Side-chain replacements in a minibinder against a Flavobacteriaceae response regulatory domain

The target is a response regulatory domain-containing protein from Flavobacteriaceae.

Target sequence: MNVLYVEDNKINAMVMDKMLSRNDSNVIIAENGSQALKVVKEEALDLILVDINLGLNQMDGCELLQRFRKLDILKNIPVFAVTAYAMPGDEQRFINIGFDNYFSKPVNFDQLLSVISKIGTSQTT

Starting binder sequence: SKPFPASMPDAAFRRAWLELDRQARGMDAELRRLLRALPRRPSPRRRAIEMQLGALREVRQEMLRLWRARQ

Co-folded model of the target and the binder:
């Protein structure tokens, strides 16, 4: 499974890479929205994970989602929100914006991997 | 691309090391706070913190290995 993780913090990126690679996923890291937009055009992806807060003066994760939704190559690719932003109602808000799922940090990797396993099943016709 | 390419400058490596330490201390503090409040209750949040600490410990060992290789 090819996973793009958009994350500007190198430690967070390495944690995600180690946890998902251990479970047979190939993880590609993009440090910002511009890099992510290049990756989606160059790589065949099965899943995109987006940190909502990508740093000051950067394209935020919600704006990046809107850019992804305009690309036909991504129309069937799920996009999950991953964030330290855990205010009441944030999960429903990010789902209403158009994210396919939401994970607060620190990520429960048992839950994330369970959801990821269902992506392979749902892609079977 | 991987988070720690071989070409990473030493200064950037040292900044990432400080970030690792900050995250590990923060997760340790949060775990201690959670255990004082709910000492015997397993929870998805406790599990997530414990997995994060384990992952940070593995990242630490990898970063030490990479640092030694640069010397």
């Amino acid at each position: 499974m090819n996973v793009l993780y958009v994350e500007d913090n190198k430690i967070n990126a390495m944690v995600m890479d180690k946890m998902l690679s251990r479970n047979d996923s190939n993880v590609i890291i993009a440090e910002n929205g511009s890099q992510a937009l290049k990756v989606v055009k160059e790589e065949a992806l099965d899943l995109i994970l987006v940190d909502i807060n990508l740093g000051l003066n950067q394209m935020d994760g919600c704006e990046l989602l809107q850019r992804f939704r305009k690309l036909d190559i991504l129309k069937n690719i799920p996009v999950f929100a991953v964030t330290a932003y855990a205010m009441p109602g944030d999960e429903q808000r990010f789902i209403n914006i158009g994210f396919d799922n939401y994970f607060s940090k620190p990520v429960n990797f048992d839950q994330l991997l369970s959801v990821i396993s269902k992506i392979g099943t749902s892609q079977t016709t | 691309s991987k988070p720690f390419p071989a070409s990473m400058p030493d200064a950037a490596f040292r900044r990432a090391w400080l970030e690792l330490d900050r995250q590990a201390r923060g997760m340790d503090a949060e775990l201690r706070r959670l255990l004082r409040a709910l000492p015997r209750r397993p929870s998805p949040r406790r599990r997530a913190i414990e997995m994060q600490l384990g992952a940070l410990r593995e990242v630490r060992q990898e970063m030490l290995r990479l640092w030694r290789a640069r010397q």

All structures and binding effects described here come from computation, not experiment.

The replacement P3F is predicted to be very helpful, and this mutant replaces the starting design as the baseline. Proline, in the binder's N-terminal loop, touches only target M14. Phenylalanine lies against target A13, M14, D17 and I29 and makes a backbone hydrogen bond with K10, while binder K2 gains a hydrogen bond to the backbone of target V27. The ring probably covers a largely nonpolar patch that proline leaves exposed.

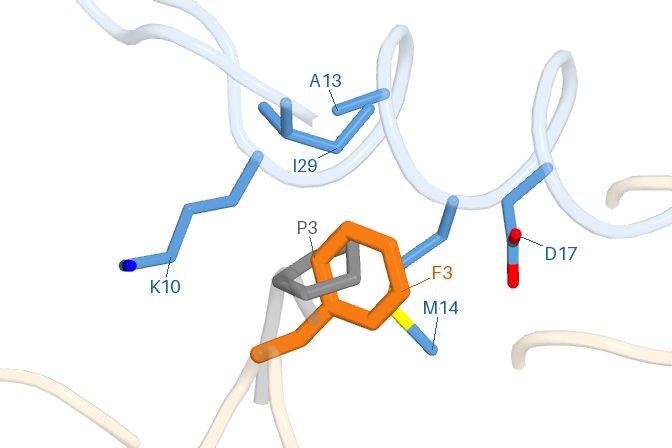
P3F is shown with the old side chain in gray, the new one in orange, and target K10, A13, M14, D17 and I29 in blue. These views use one predicted model apiece and draw its polar contacts as dashes; the description keeps to bonds found in a majority of the models.

K2R, in the same loop, is predicted to be harmless but no improvement, so the baseline stands. Either positive side chain forms a salt bridge with target D17 and a hydrogen bond to the backbone of target V27.

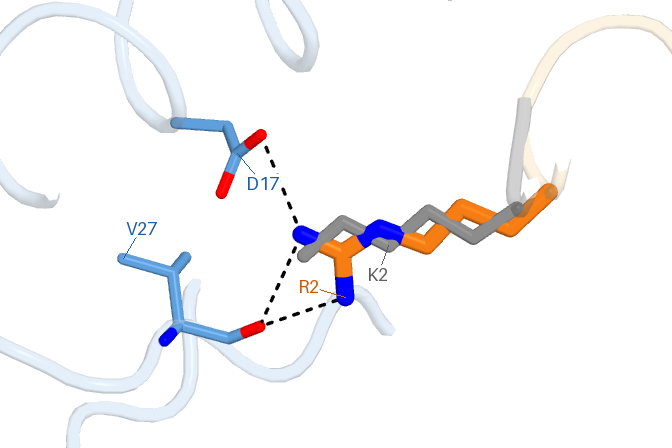
K2R is shown with target D17 and V27.

The helix 2 mutant A48L+A55Y+E58Y is predicted to be harmful and is dropped. Binder L48 loses alanine's contact with target N108, Y55 adds one with target F109, and Y58 exchanges target K18 and the salt bridge to R22 for contact with M19. The binder shifts, and its F4 leaves target K10 and M14. The added bulk may prevent the helix from seating as before, but no single replacement can be blamed.

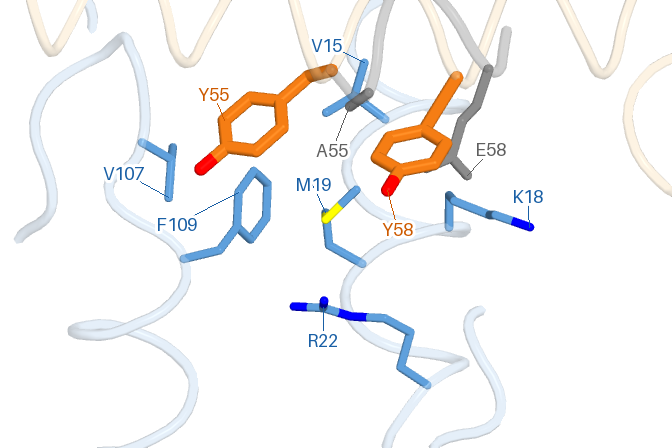
A55Y+E58Y is shown with target V15, K18, M19, R22, V107 and F109.

For M63W in helix 2 the prediction is neutral, and methionine stays. Tryptophan rests against target I11 and M14, which methionine only grazes. However, binder F3 loses its backbone hydrogen bond and F4 its contacts with target K10 and M14, so gains and losses may cancel.

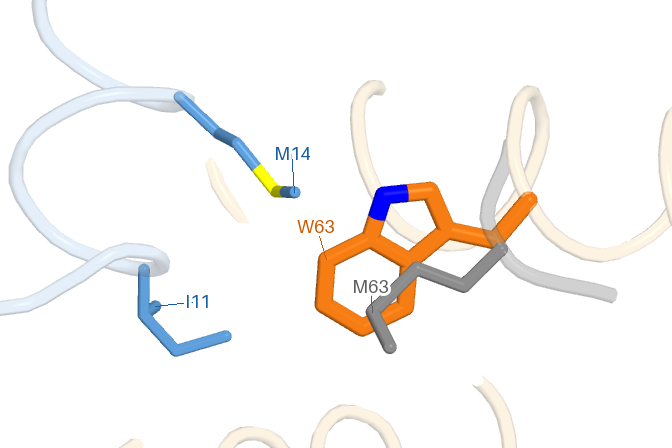
M63W is shown with target I11 and M14.

In helix 1, E19V is predicted to be harmful and is not kept. Glutamate touches target N9 and I11 and forms a hydrogen bond with N9. Valine retains only the I11 contact, which suggests that the polar link to N9 matters in this baseline.

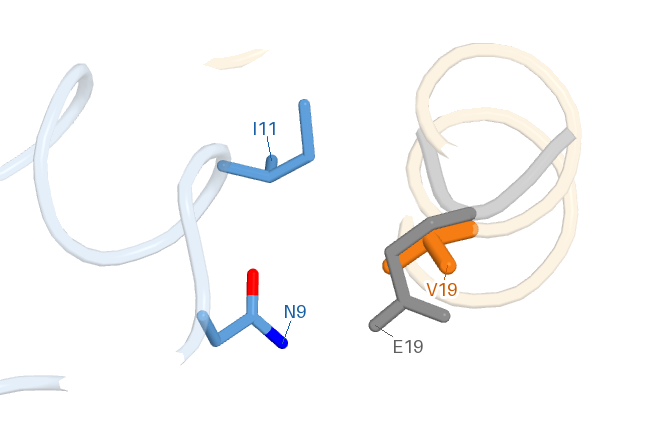
E19V is shown with target N9 and I11.

A harmful effect is also predicted for A48N in helix 2, so alanine remains. Alanine sits against target P106 and N108. Asparagine gives up P106 but forms hydrogen bonds to the backbone of target V107 and F109, while binder Q52 gains contact with F109 and binder M51 loses it. The new bonds may not repay the cost of stripping water from the amide, although the contacts do not settle this.

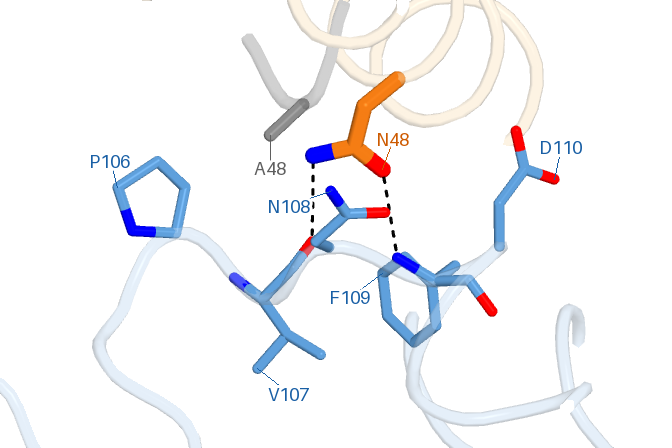
A48N is shown with target P106, V107, N108, F109 and D110.

E19Q is predicted to be harmful and is discarded. Like valine, glutamine keeps target I11 but loses N9. Because it is nearly the size of glutamate, the two mutants together point to the carboxylate, more than side-chain length, as the feature that holds N9.

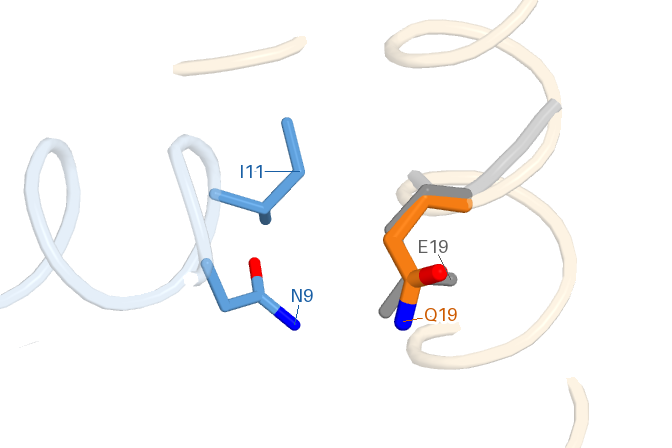
E19Q is shown with target N9 and I11.

The prediction for R47L, in helix 2, is harmful, and arginine is retained. Arginine forms a salt bridge with target D110, whereas the shorter, uncharged leucine makes no lasting contact with the target. Loss of the charge pair is the likely cause.

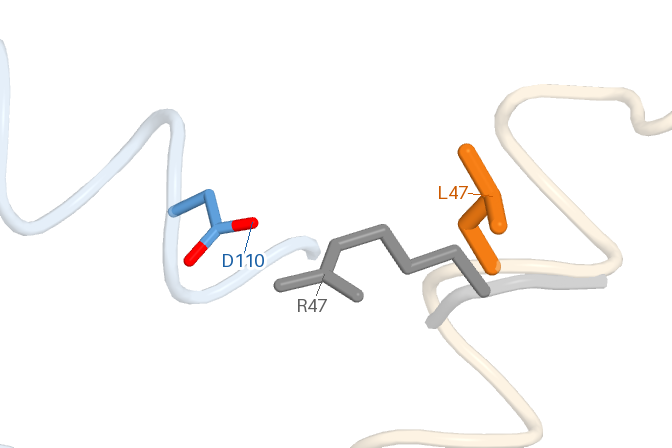
R47L is shown with target D110.

L20A, in helix 1, is predicted to be very helpful and joins P3F in the baseline. Both side chains touch target I11, but with alanine in place, binder A24 also reaches I11 and binder Q23 forms hydrogen bonds to the backbone of target K10 and I11. In exchange, Q23 loses its bond to target N12, and binder E19 loses its bond to target N9 and its contact with I11. The smaller side chain probably lets the helix settle closer around I11, outweighing the interactions given up.

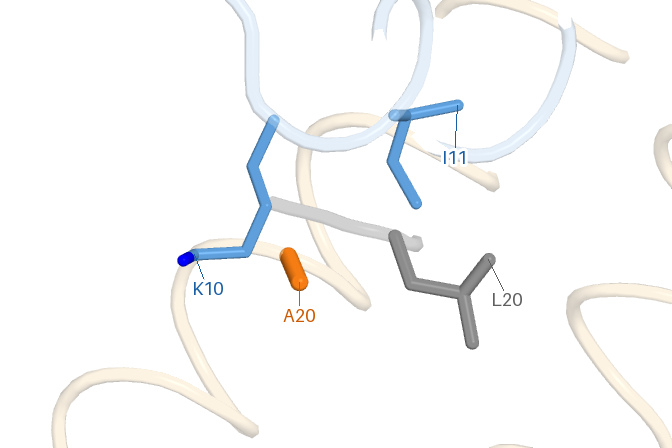
L20A is shown with target K10 and I11, with the old binder superimposed on the new pose.

Further along helix 1, M27Q is predicted to be harmless, with no gain to carry forward. Methionine lies against target I11 and V15, while glutamine only brushes N12. Binder Q23 also loses its bond to target I11, and binder L56 leaves target V15. The contacts do not explain why these losses cost so little.

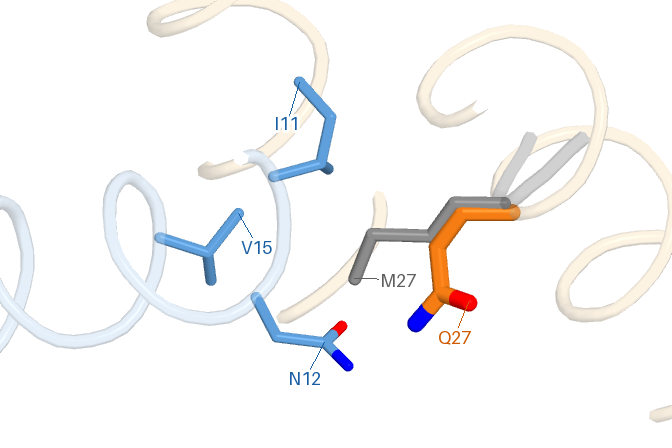
M27Q is shown with target I11, N12 and V15.

L66A is predicted to be neutral and leaves the baseline unchanged. Neither residue at this helix 2 position stays in contact with the target, so shortening the side chain probably removes nothing from the interface.

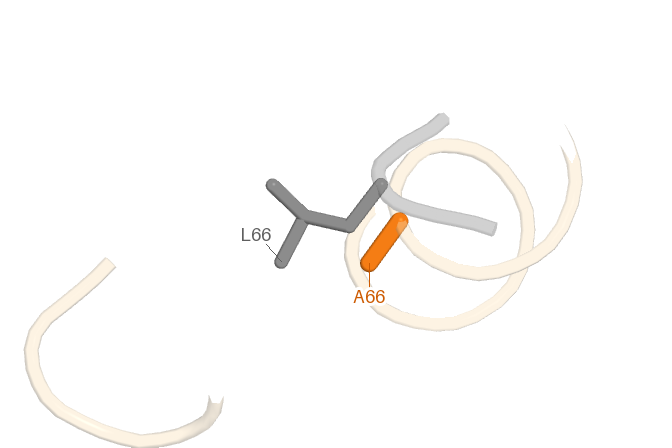
L66A is shown with no target residue near enough to draw.

The mutant A12E+Q52N+R65E is predicted to be helpful, and all three replacements enter the baseline. In helix 2, N52 does what glutamine does, touching target P106 and F109 and bonding to the backbone of V107. Binder positions 12 in helix 1 and 65 in helix 2 have no persistent target contact before or after. The contacts therefore do not explain the gain. A shorter, less flexible amide or a lower positive charge on the binder could contribute, but neither is tested alone.

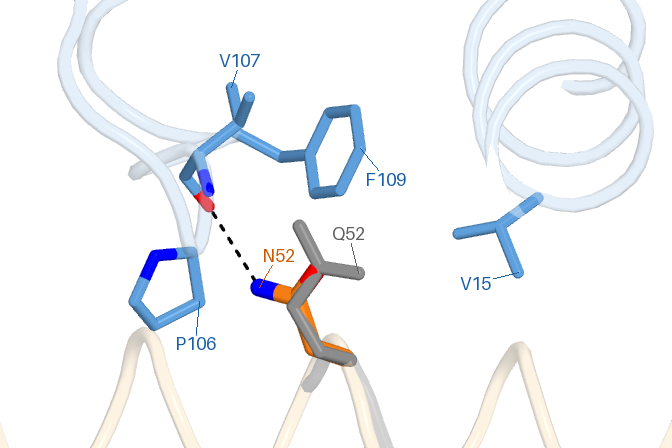
Q52N is shown with target V15, P106, V107 and F109.

Shortening an acid in helix 2 with E58D is predicted to make little difference, and glutamate stays. Aspartate preserves both the contact with target K18 and the salt bridge to R22, whose long, flexible side chain can presumably reach either acid.

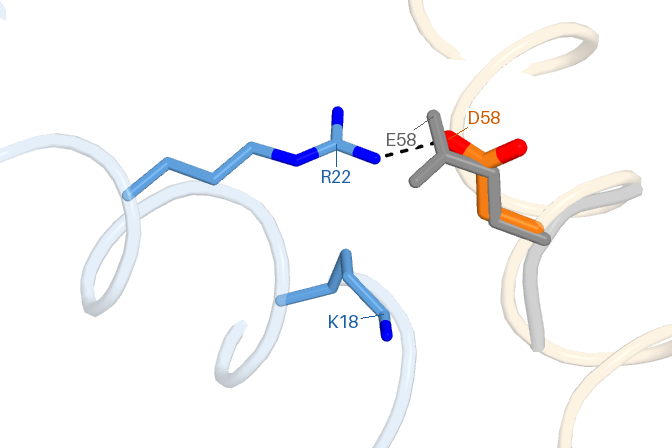
E58D is shown with target K18 and R22.

Taken together, F4L+A24F+R25F is predicted to be harmless without improving on the baseline, and it is set aside. In the binder loop, L4 keeps target M14 but loses K10, and F3 loses its backbone hydrogen bond. In helix 1, F24 touches target I11 as alanine does, binder M27 gains contact with I11, and position 25 remains out of the interface. Each replacement may be tolerated, or their effects may offset one another.

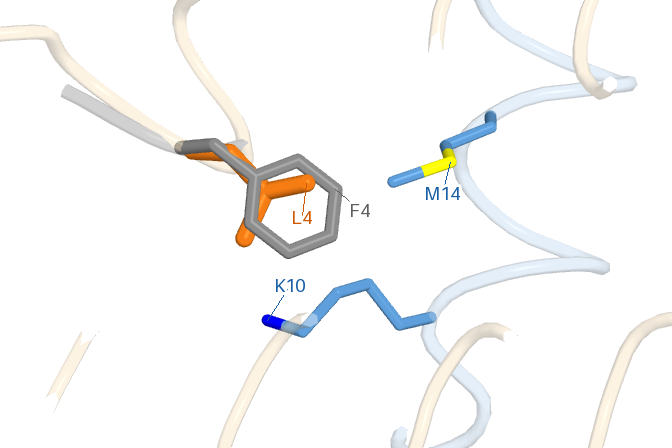
F4L is shown with target K10 and M14.

M51Q, in helix 2, has a neutral predicted effect and is not adopted. Methionine rests against target D110, and glutamine forms a hydrogen bond with the same residue. The polar interaction appears to be worth about as much as the packing it replaces.

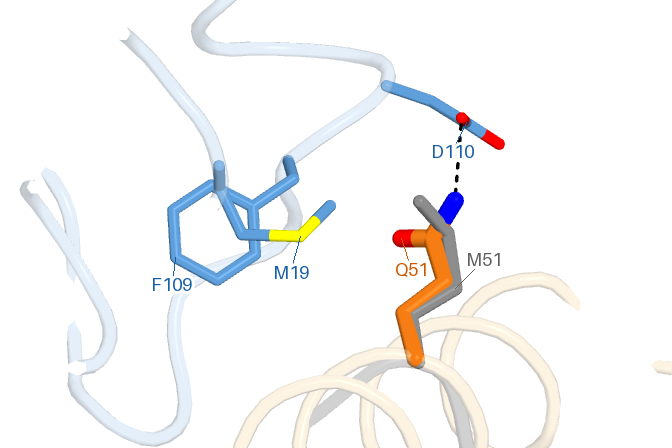
M51Q is shown with target M19, F109 and D110.

In the loop between the binder's helices, P42R is predicted to be harmless, and the baseline again stands. Neither proline nor arginine engages the target consistently, which fits the lack of change.

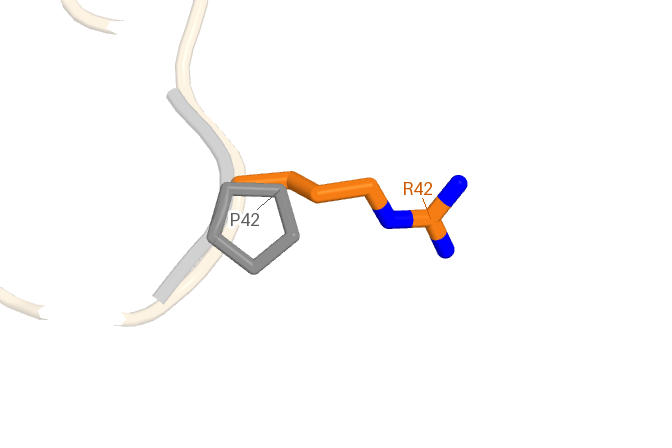
P42R is shown with no target residue near enough to draw.

E58Q is predicted to be neutral and is not carried forward. Glutamine loses the contact with target K18 and replaces the salt bridge to R22 with a hydrogen bond. Together with E58D, this suggests that a polar partner for R22 is sufficient, whether charged or not.

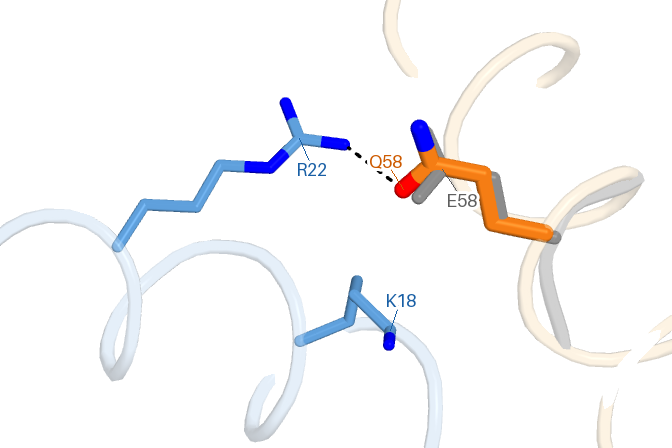
E58Q is shown with target K18 and R22.

A48T is predicted to be harmless, with no advantage over alanine, which stays. Both residues touch target N108. Threonine may fit where the longer asparagine does not, although the two are compared with different baselines.

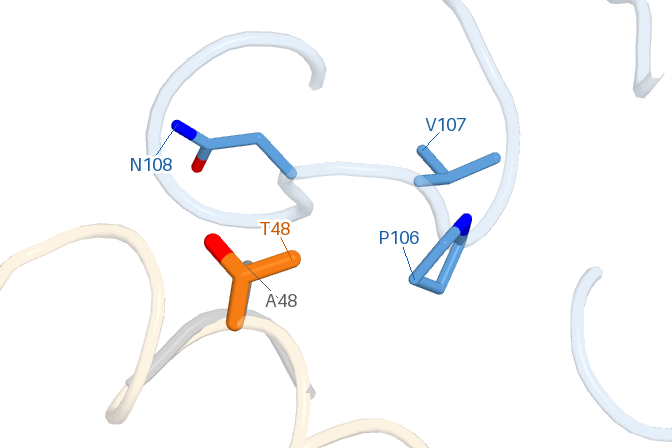
A48T is shown with target P106, V107 and N108.

The best design in the series is P3F+A12E+L20A+Q52N+R65E. It is predicted to bind far better than the starting design, and its interface is modelled with confidence.

Final binder sequence: SKFFPASMPDAEFRRAWLEADRQARGMDAELRRLLRALPRRPSPRRRAIEMNLGALREVRQEMLELWRARQ

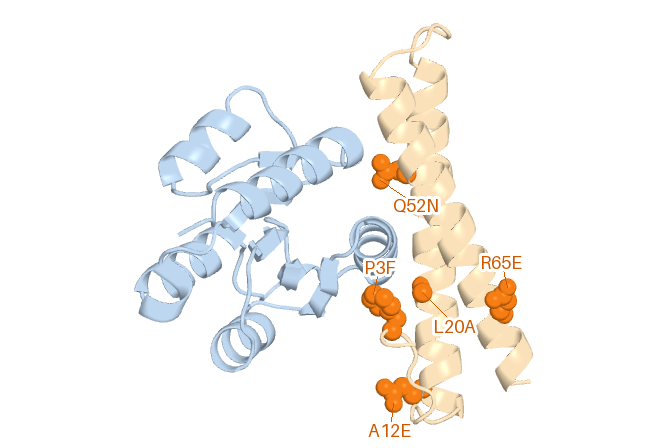
The final complex is shown with the target in pale blue, the binder in pale orange, and the side chains that differ from the start as orange spheres.

Against this target, the predictions favor an aromatic side chain at binder position 3, spanning target A13, M14, D17 and I29, and a small one at position 20, which appears to let binder Q23 and A24 close in around target I11. Nonpolar binder residues F4, A55, L56, V59 and M63 cover the target helix at I11, M14, V15 and M19. An amide at position 52 bonds to the backbone of target V107, near where binder L31 and L34 meet target P106. Around these contacts, the predictions favor a positive residue at position 2 for target D17, arginine at 47 for target D110, an acid or amide at 58 for target R22, and a compact residue such as alanine or threonine at 48.

The predictions disfavor proline at binder position 3, leucine at 20 or 47, asparagine at 48, and bulky residues placed together at 48, 55 and 58. Glutamate is preferred at 19 while it bonds to target N9, but its value after L20A is untested. Positions 27, 42, 51, 63 and 66 tolerate the replacements tried, with no predicted gain.